Nanobody substitutions against a DUF2116 family Zn-ribbon protein

The target is a DUF2116 family Zn-ribbon domain-containing protein from Bacteroidota: MEVRKCPVCENELRGRTDKKFCNPSCKSAFHYNAMLEQGQSFYARVDRHLKKNRQLLKKYNKAGKSTVRAAVLIEEGFNPKFFTHYWKNNEGSVYLFVYEFGFLSRMANGKKKYILITWQHYMEKN

The starting binder is a nanobody, numbered sequentially along its chain: QVQLVESGGGLVQVGGSLRLSCVVSGSSVSLDDIGWYRQAPGKRREMVADIVDGDILLYAGSVKGRFTISRDNAKKTSYLQMNNVKPEDTGVYYCRLRNDRDYWGQGTQVTVSS

The two are predicted to dock like this:
Amino acid sequence: MEVRKCPVCENELRGRTDKKFCNPSCKSAFHYNAMLEQGQSFYARVDRHLKKNRQLLKKYNKAGKSTVRAAVLIEEGFNPKFFTHYWKNNEGSVYLFVYEFGFLSRMANGKKKYILITWQHYMEKN
Amino acid sequence: QVQLVESGGGLVQVGGSLRLSCVVSGSSVSLDDIGWYRQAPGKRREMVADIVDGDILLYAGSVKGRFTISRDNAKKTSYLQMNNVKPEDTGVYYCRLRNDRDYWGQGTQVTVSS
């Protein structure tokens, strides 16, 4: 069977051989669904997490804070599982970064806190 | 019981150098999280240089390449070496220690004149 069909409604396509959709409504629906799938991609989800994390770390750095309670940061949408890279010191300790903004966790007075750090030029040599 | 005492402030000419010291007293004190902050008149207190986790050296962009933070654990002292100072470096410089809580010194005045 060599009948050409619309990918949205599955009706037979008639007319020009380069016609892909039976009408403008089907064309619009096809492109909308493709856009939704792109927005749900693993890449797009990771990218959104990284952008949110960077935005939050930047916000508190600009506010002049060096420490933020973990509960506060998590409530605002920070997800420490998403980072771009790390720096390892000579003793093997690893510090995580979301682009230019870094973080490490510490317990203080029984509460978990994030210490905020920033990327430094000397870190590019390790 | 933990006390921080800054010293070494004063008048310095533009392009000159000055070294600030912060002596920390108290038992069981680690200098792994010690830093320097400054406040100019009418401005917020800002980080200048910071040691984090005993290992990470942080500098404000405005002082990068000109200032160096260090510490001597045996003397329980942190240093801020200020080179090539600018009028914008004028302010009160505070030592900050992050331990069980934040400890601050009383501050030392640095005035840069031409």

Every structure here, and every rise, fall or lack of change in binding, is a computational estimate, not a measurement.

How does predicted affinity change with the binder substitutions Leu57 to Ile in CDR2 and Arg98 to Glu in CDR3? It rises, and this variant becomes the incumbent. Ile57 keeps leucine's packing and backbone hydrogen bond with target Tyr122. Arg98 only grazes target Ser66 and Thr67, whereas Glu98 forms a salt bridge with target Lys65. Binder Asp50 and Leu58 also engage that lysine, while binder Arg96 loses its hydrogen bond to Ser66. Placing an acid beside a lysine plausibly helps, but neither substitution is tested alone.

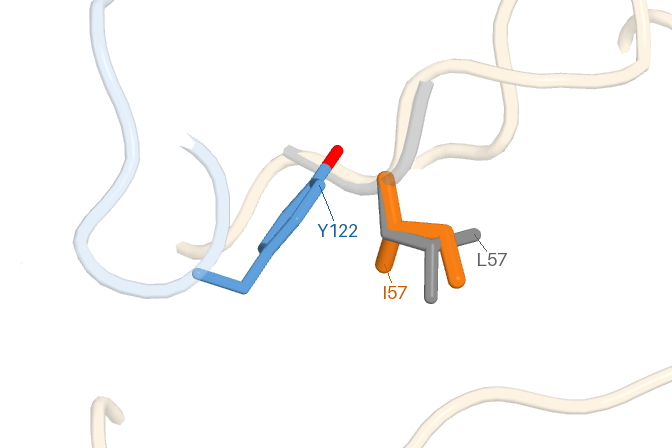
Leu57 to Ile beside target Tyr122, with the old side chain gray, the new one orange and target residues blue. Here and below, any dashes link polar atoms that lie close in one sampled model; some don't hold up in repeat predictions, and the text doesn't count them.

With Asp33 to Glu in CDR1 and Tyr59 to Val in CDR2, which way does predicted binding move? It stays about level, and the incumbent remains. The longer acid at 33 gives up a salt bridge with target Arg106 and just brushes target Ile115. Val59 makes a backbone hydrogen bond to target Gln120, which the tyrosine scarcely reaches. Gains and losses may cancel.

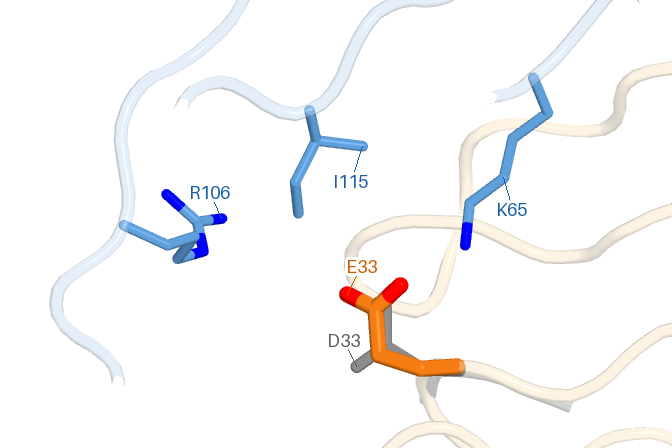
Asp33 to Glu near target Lys65, Arg106 and Ile115.

Is complex formation predicted to be favoured or disfavoured by Leu58 to Trp in CDR2 with Arg96 to Tyr in CDR3? It is strongly disfavoured, and no reliable complex emerges. In the incumbent, Leu58 nestles against target Lys65, Ile117 and Gln120, and Arg96 sits near the like charge of Lys65. Removing that repulsion might seem helpful, but tryptophan may not fit leucine's space. The pair leaves the cause open.

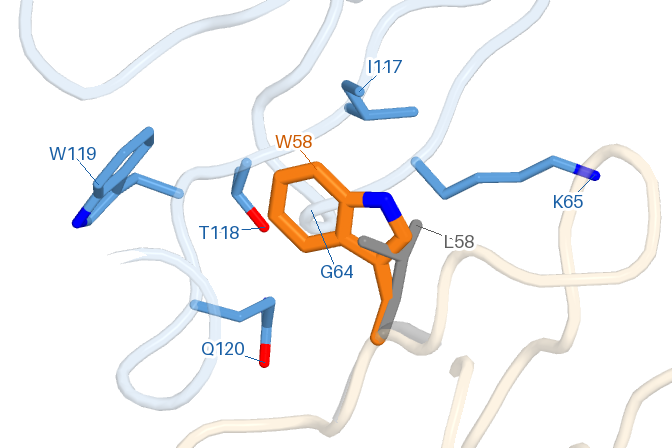
Leu58 to Trp, overlaid on the incumbent's pose, near target Lys65, Ile117 and Gln120.

What consequence does Ile56 to Thr in CDR2 have for predicted binding? It becomes stronger, and the variant is the new incumbent. Isoleucine rests on target Tyr95 and Ile117. Threonine packs against target Trp87 and Tyr95 and hydrogen bonds to Asn89 and Tyr95, so its hydroxyl appears to suit these partly polar strands. Binder Met47 gains contacts with target Ala63 and Lys65, and binder Asp55 bonds to the backbone of target Asn90, although binder Asp53 and Asp55 lose their hydrogen bonds to Tyr95.

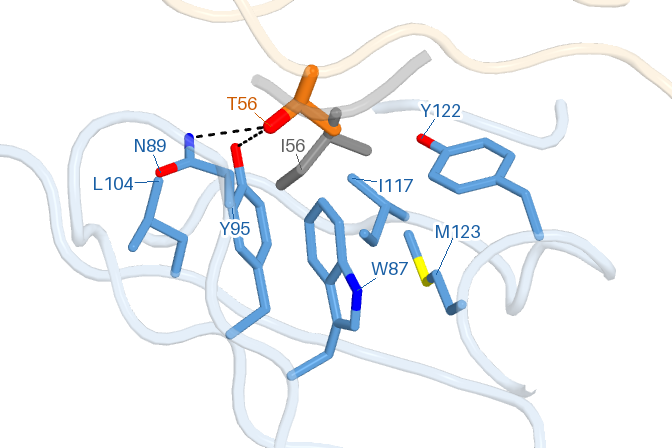
Ile56 to Thr among target Trp87, Asn89, Tyr95 and Ile117.

What change in predicted affinity results from Asp53 to Glu in CDR2? It holds roughly steady, so the incumbent stays. Either acid forms a salt bridge with target Arg106, whose flexible side chain can presumably accommodate the extra length. A new contact between binder Lys64 and target His121 brings no evident benefit.

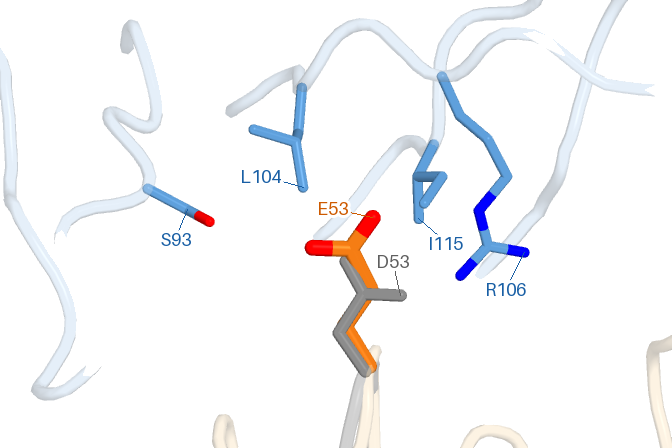
Asp53 to Glu near target Leu104, Arg106 and Ile115.

For the variant combining Leu58 to Tyr and Glu98 to Trp, in which direction does predicted binding go? It goes sharply downward, with no dependable binding arrangement. In the incumbent, Glu98 forms salt bridges with target Lys65 and Arg106 and hydrogen bonds to Thr67. Tryptophan cannot supply that charge, and Leu58's packing is disturbed at the same time, so either substitution could be responsible.

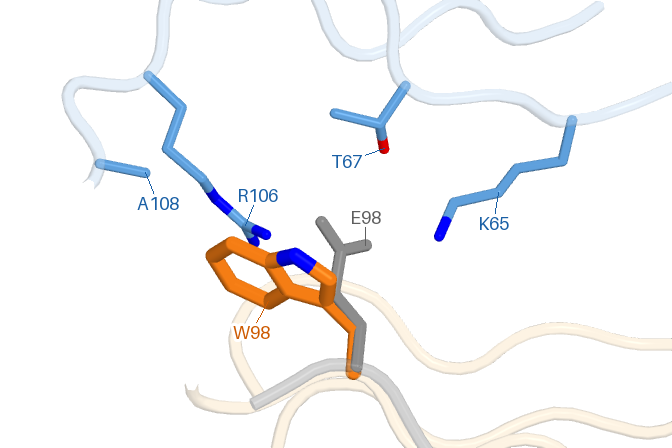
Glu98 to Trp, overlaid on the incumbent's pose, near target Lys65, Thr67 and Arg106.

Does Asp100 to Glu in CDR3 favour or disfavour the modelled complex? It does neither to any real extent, and the incumbent stands. Both acids merely skim Asn109 in a target loop, suggesting that this position lies at the fringe of the interface.

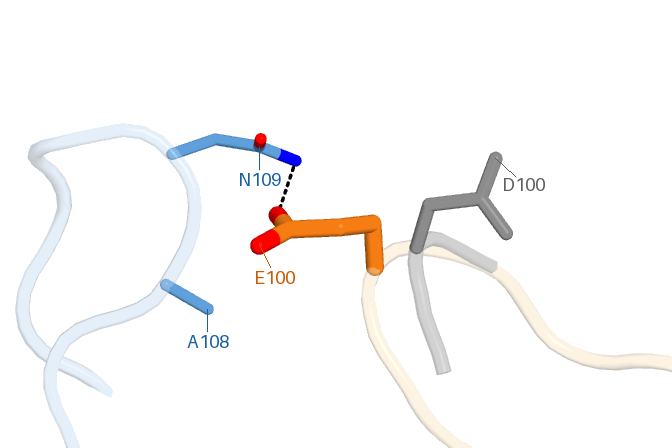
Asp100 to Glu near target Ala108 and Asn109.

What does Leu58 to Tyr alone do to predicted binding? Binding becomes much weaker, and the binder cannot be placed with confidence. This substitution is thus damaging even with Glu98 intact. A rigid ring with a hydroxyl is probably a poor match for the space leucine fills between target Lys65, Ile117 and Gln120.

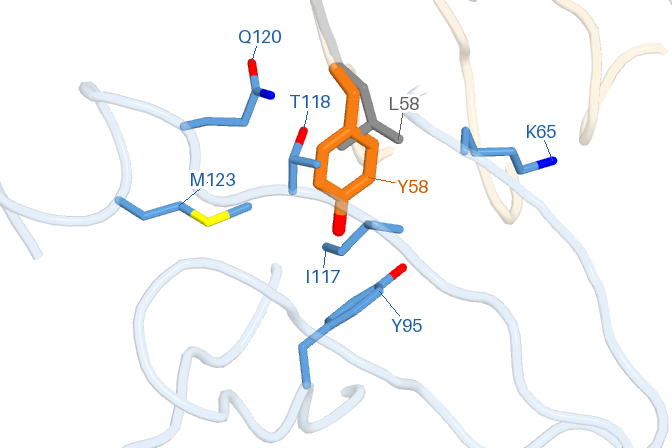
Leu58 to Tyr, overlaid on the incumbent's pose, near target Lys65, Tyr95, Ile117 and Gln120.

How does predicted affinity respond to Asp33 to Tyr together with Asp100 to Glu? It is little changed, and neither substitution is kept. Tyr33 trades the salt bridge with target Arg106 for packing against Arg106 and Ile115, while Glu100 now packs and hydrogen bonds with target Asn109. Binder Asp53 also loses its bridge to Arg106 and bonds to target Ser93. The new contacts may simply offset the lost ones.

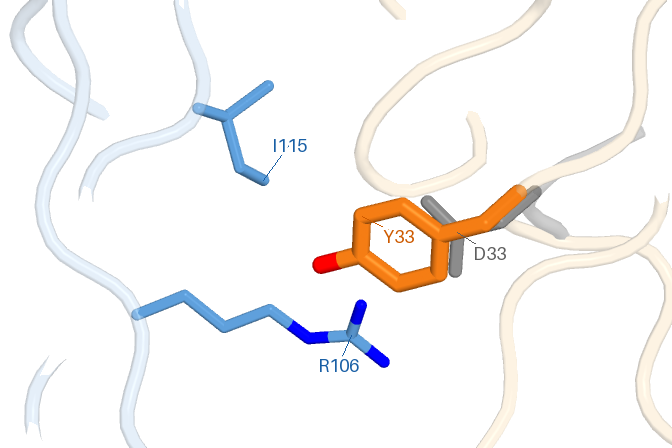
Asp33 to Tyr beside target Arg106 and Ile115.

In which direction do Ile57 to Pro and Leu58 to Trp take predicted binding? They take it steeply downward, leaving no trustworthy model of the complex. Ile57 makes a backbone hydrogen bond to target Tyr122, and proline both restricts the backbone and lacks an amide hydrogen. However, the other variant carrying Trp58 fares badly too, so proline's share is unknown.

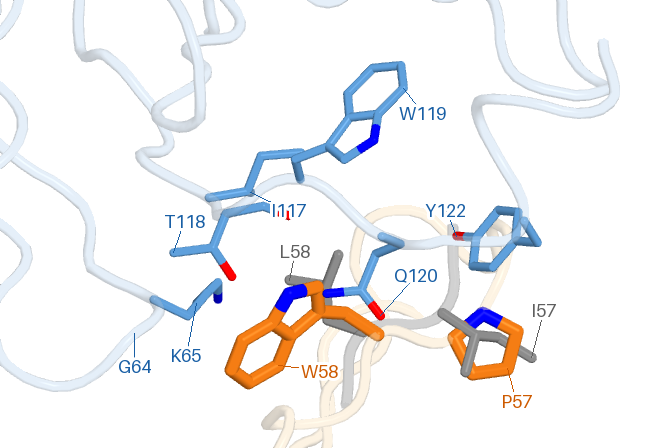
Ile57 to Pro and Leu58 to Trp, overlaid on the incumbent's pose, near target Lys65, Ile117, Gln120 and Tyr122.

Is the predicted complex favoured or disfavoured by Asp100 to Ser? It is essentially unaffected, and the incumbent is retained. Serine, like aspartate, hardly meets target Asn109, so the negative charge here appears dispensable.

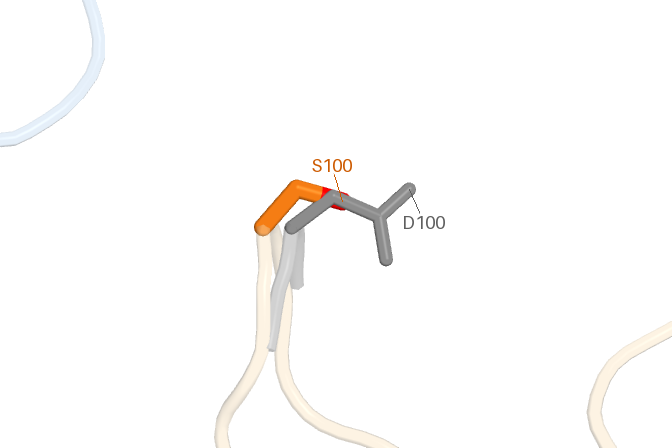
Asp100 to Ser, with no target residue close enough to be drawn.

What follows for predicted binding from Leu58 to Asn? It weakens greatly, and no convincing complex forms. Asparagine is close to leucine in size, so bulk cannot be the whole story at 58. Its polar amide is probably a poor partner for target Ile117 and the hydrocarbon portions of Lys65 and Gln120.

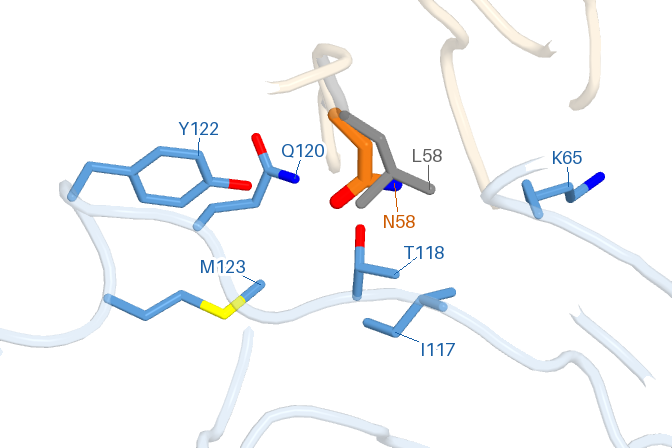
Leu58 to Asn, overlaid on the incumbent's pose, near target Lys65, Ile117 and Gln120.

What happens to predicted affinity with Leu58 to Phe and Glu98 to Thr? It falls a long way, and the binder's placement is uncertain. Phenylalanine keeps position 58 nonpolar but makes it larger and flatter, while threonine removes the charge that pairs with target Lys65 and Arg106. Shape and charge may both matter, but this variant cannot separate them.

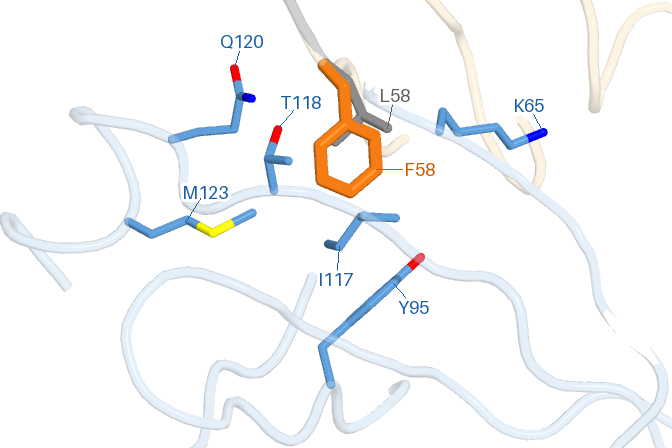
Leu58 to Phe, overlaid on the incumbent's pose, near target Lys65, Tyr95, Ile117 and Gln120.

For the Thr56 to Val variant, which way does predicted binding shift? It shifts downward, so threonine stays. Valine has nearly the same shape but a methyl in place of the hydroxyl. It packs against target Tyr95 and Ile117, as isoleucine does, without threonine's hydrogen bonds to Asn89 and Tyr95. Binder Asp55 also loses its bonds to target Asn90. Both comparisons point to the hydroxyl as threonine's advantage.

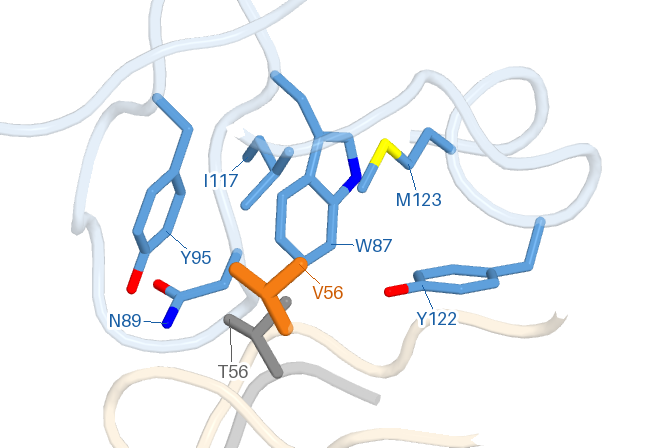
Thr56 to Val among target Trp87, Asn89, Tyr95 and Ile117.

Is complex formation expected to be favoured or disfavoured by Leu58 to Arg? It is heavily disfavoured, with no credible bound structure. Arginine would bring a long, positive side chain next to target Lys65 and Ile117. Like the other replacements at 58, it presumably cannot reproduce leucine's compact, nonpolar fit.

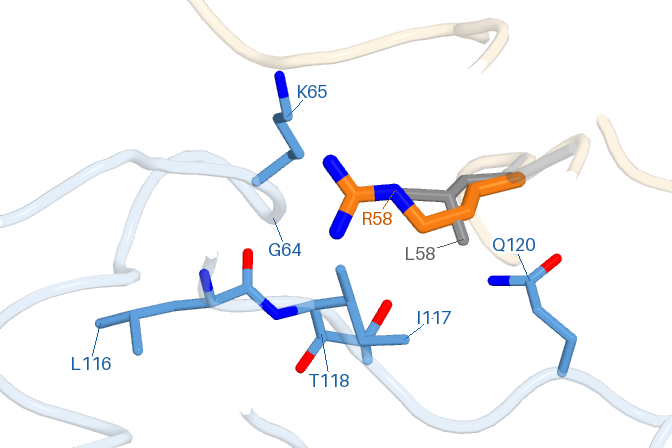
Leu58 to Arg, overlaid on the incumbent's pose, near target Lys65, Ile117 and Gln120.

What effect does Asp50 to Ser in CDR2 have on predicted binding? It has almost none, and the incumbent is kept. Aspartate packs against target Lys65 and forms a salt bridge with it, whereas serine makes only glancing contact. That bridge appears expendable, perhaps because binder Glu98 also pairs with the lysine.

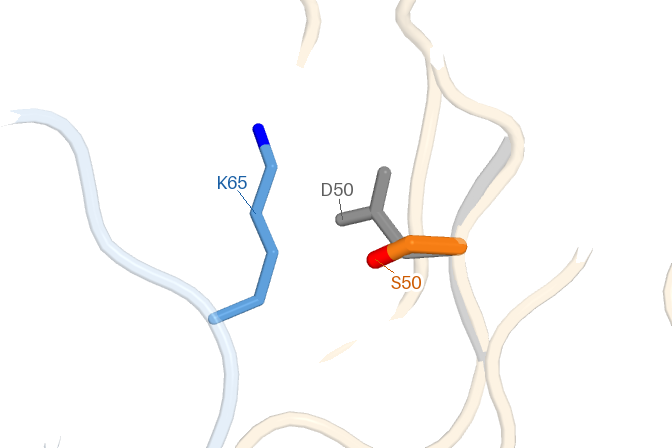
Asp50 to Ser beside target Lys65.

How does Tyr59 to Gln alter predicted affinity? It falls steeply, and the binder shifts on the target. The backbone hydrogen bond from position 59 moves from target Gln120 to Tyr122. Binder Asp55 loses its contacts with target Asn89, and binder Met47 leaves target Gly64. The earlier variant with valine here holds level, so the aromatic ring does not seem essential, and the contacts do not explain why glutamine moves the binder.

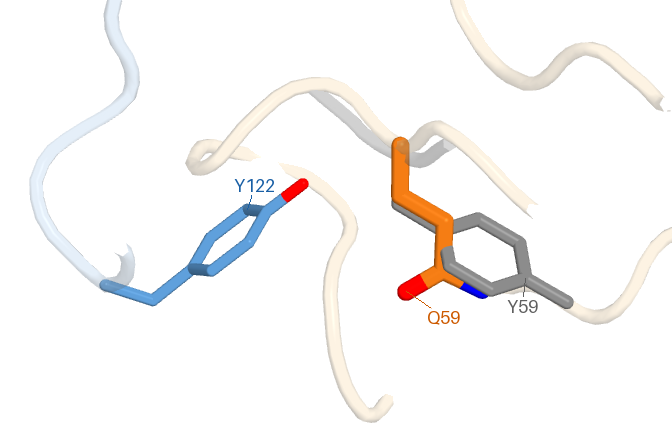
Tyr59 to Gln near target Tyr122, with the old binder overlaid on the variant's pose.

With Val52 to Met in CDR2, what direction does predicted binding take? It heads far downward, and the binder again changes position. Valine rests against target Ile115, whereas methionine lies against target Lys65. Binder Leu58 gains contact with target Trp87, but binder Asp55 loses hydrogen bonds to target Asn89 and Asn90. The longer side chain may be unable to fit where valine sits.

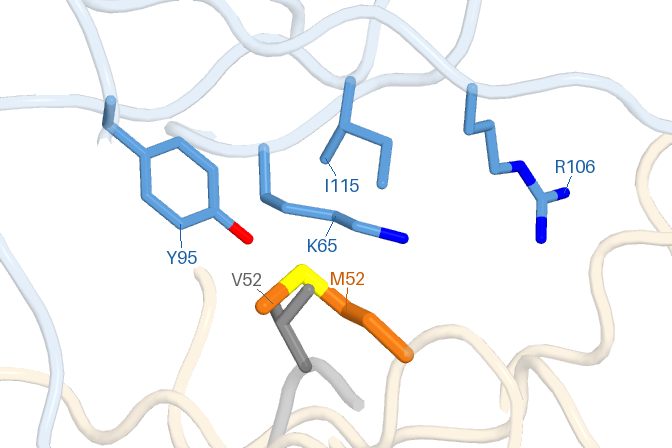
Val52 to Met near target Lys65, Tyr95, Arg106 and Ile115.

The best design overall carries Ile56 to Thr, Leu57 to Ile and Arg98 to Glu. It is predicted to bind far better than the starting nanobody, with a confidently modelled interface: QVQLVESGGGLVQVGGSLRLSCVVSGSSVSLDDIGWYRQAPGKRREMVADIVDGDTILYAGSVKGRFTISRDNAKKTSYLQMNNVKPEDTGVYYCRLENDRDYWGQGTQVTVSS

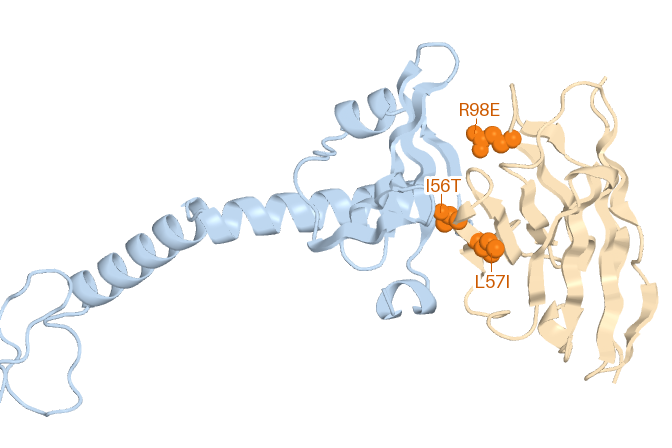
The whole final complex, with the target pale blue, the binder pale orange and the side chains that differ from the start as orange spheres.

The predictions favour an interface carried largely by CDR2. They call for leucine at binder position 58 against target Lys65, Ile117 and Gln120, a compact valine at 52 against Ile115, and threonine at 56, whose hydroxyl reaches Asn89 and Tyr95. Binder Asp55 bonds to target Asn89 and Asn90, while the backbone at 57 and 59 holds Tyr122 and Gln120. In CDR3, glutamate at 98 appears well suited to target Lys65 and Arg106, though it is never changed on its own.

Binder positions 33, 50, 53 and 100 tolerate the replacements tried, so not every salt bridge seems necessary. The predictions argue against aromatic, polar or positively charged side chains at 58, a purely nonpolar one at 56, methionine at 52 and glutamine at 59.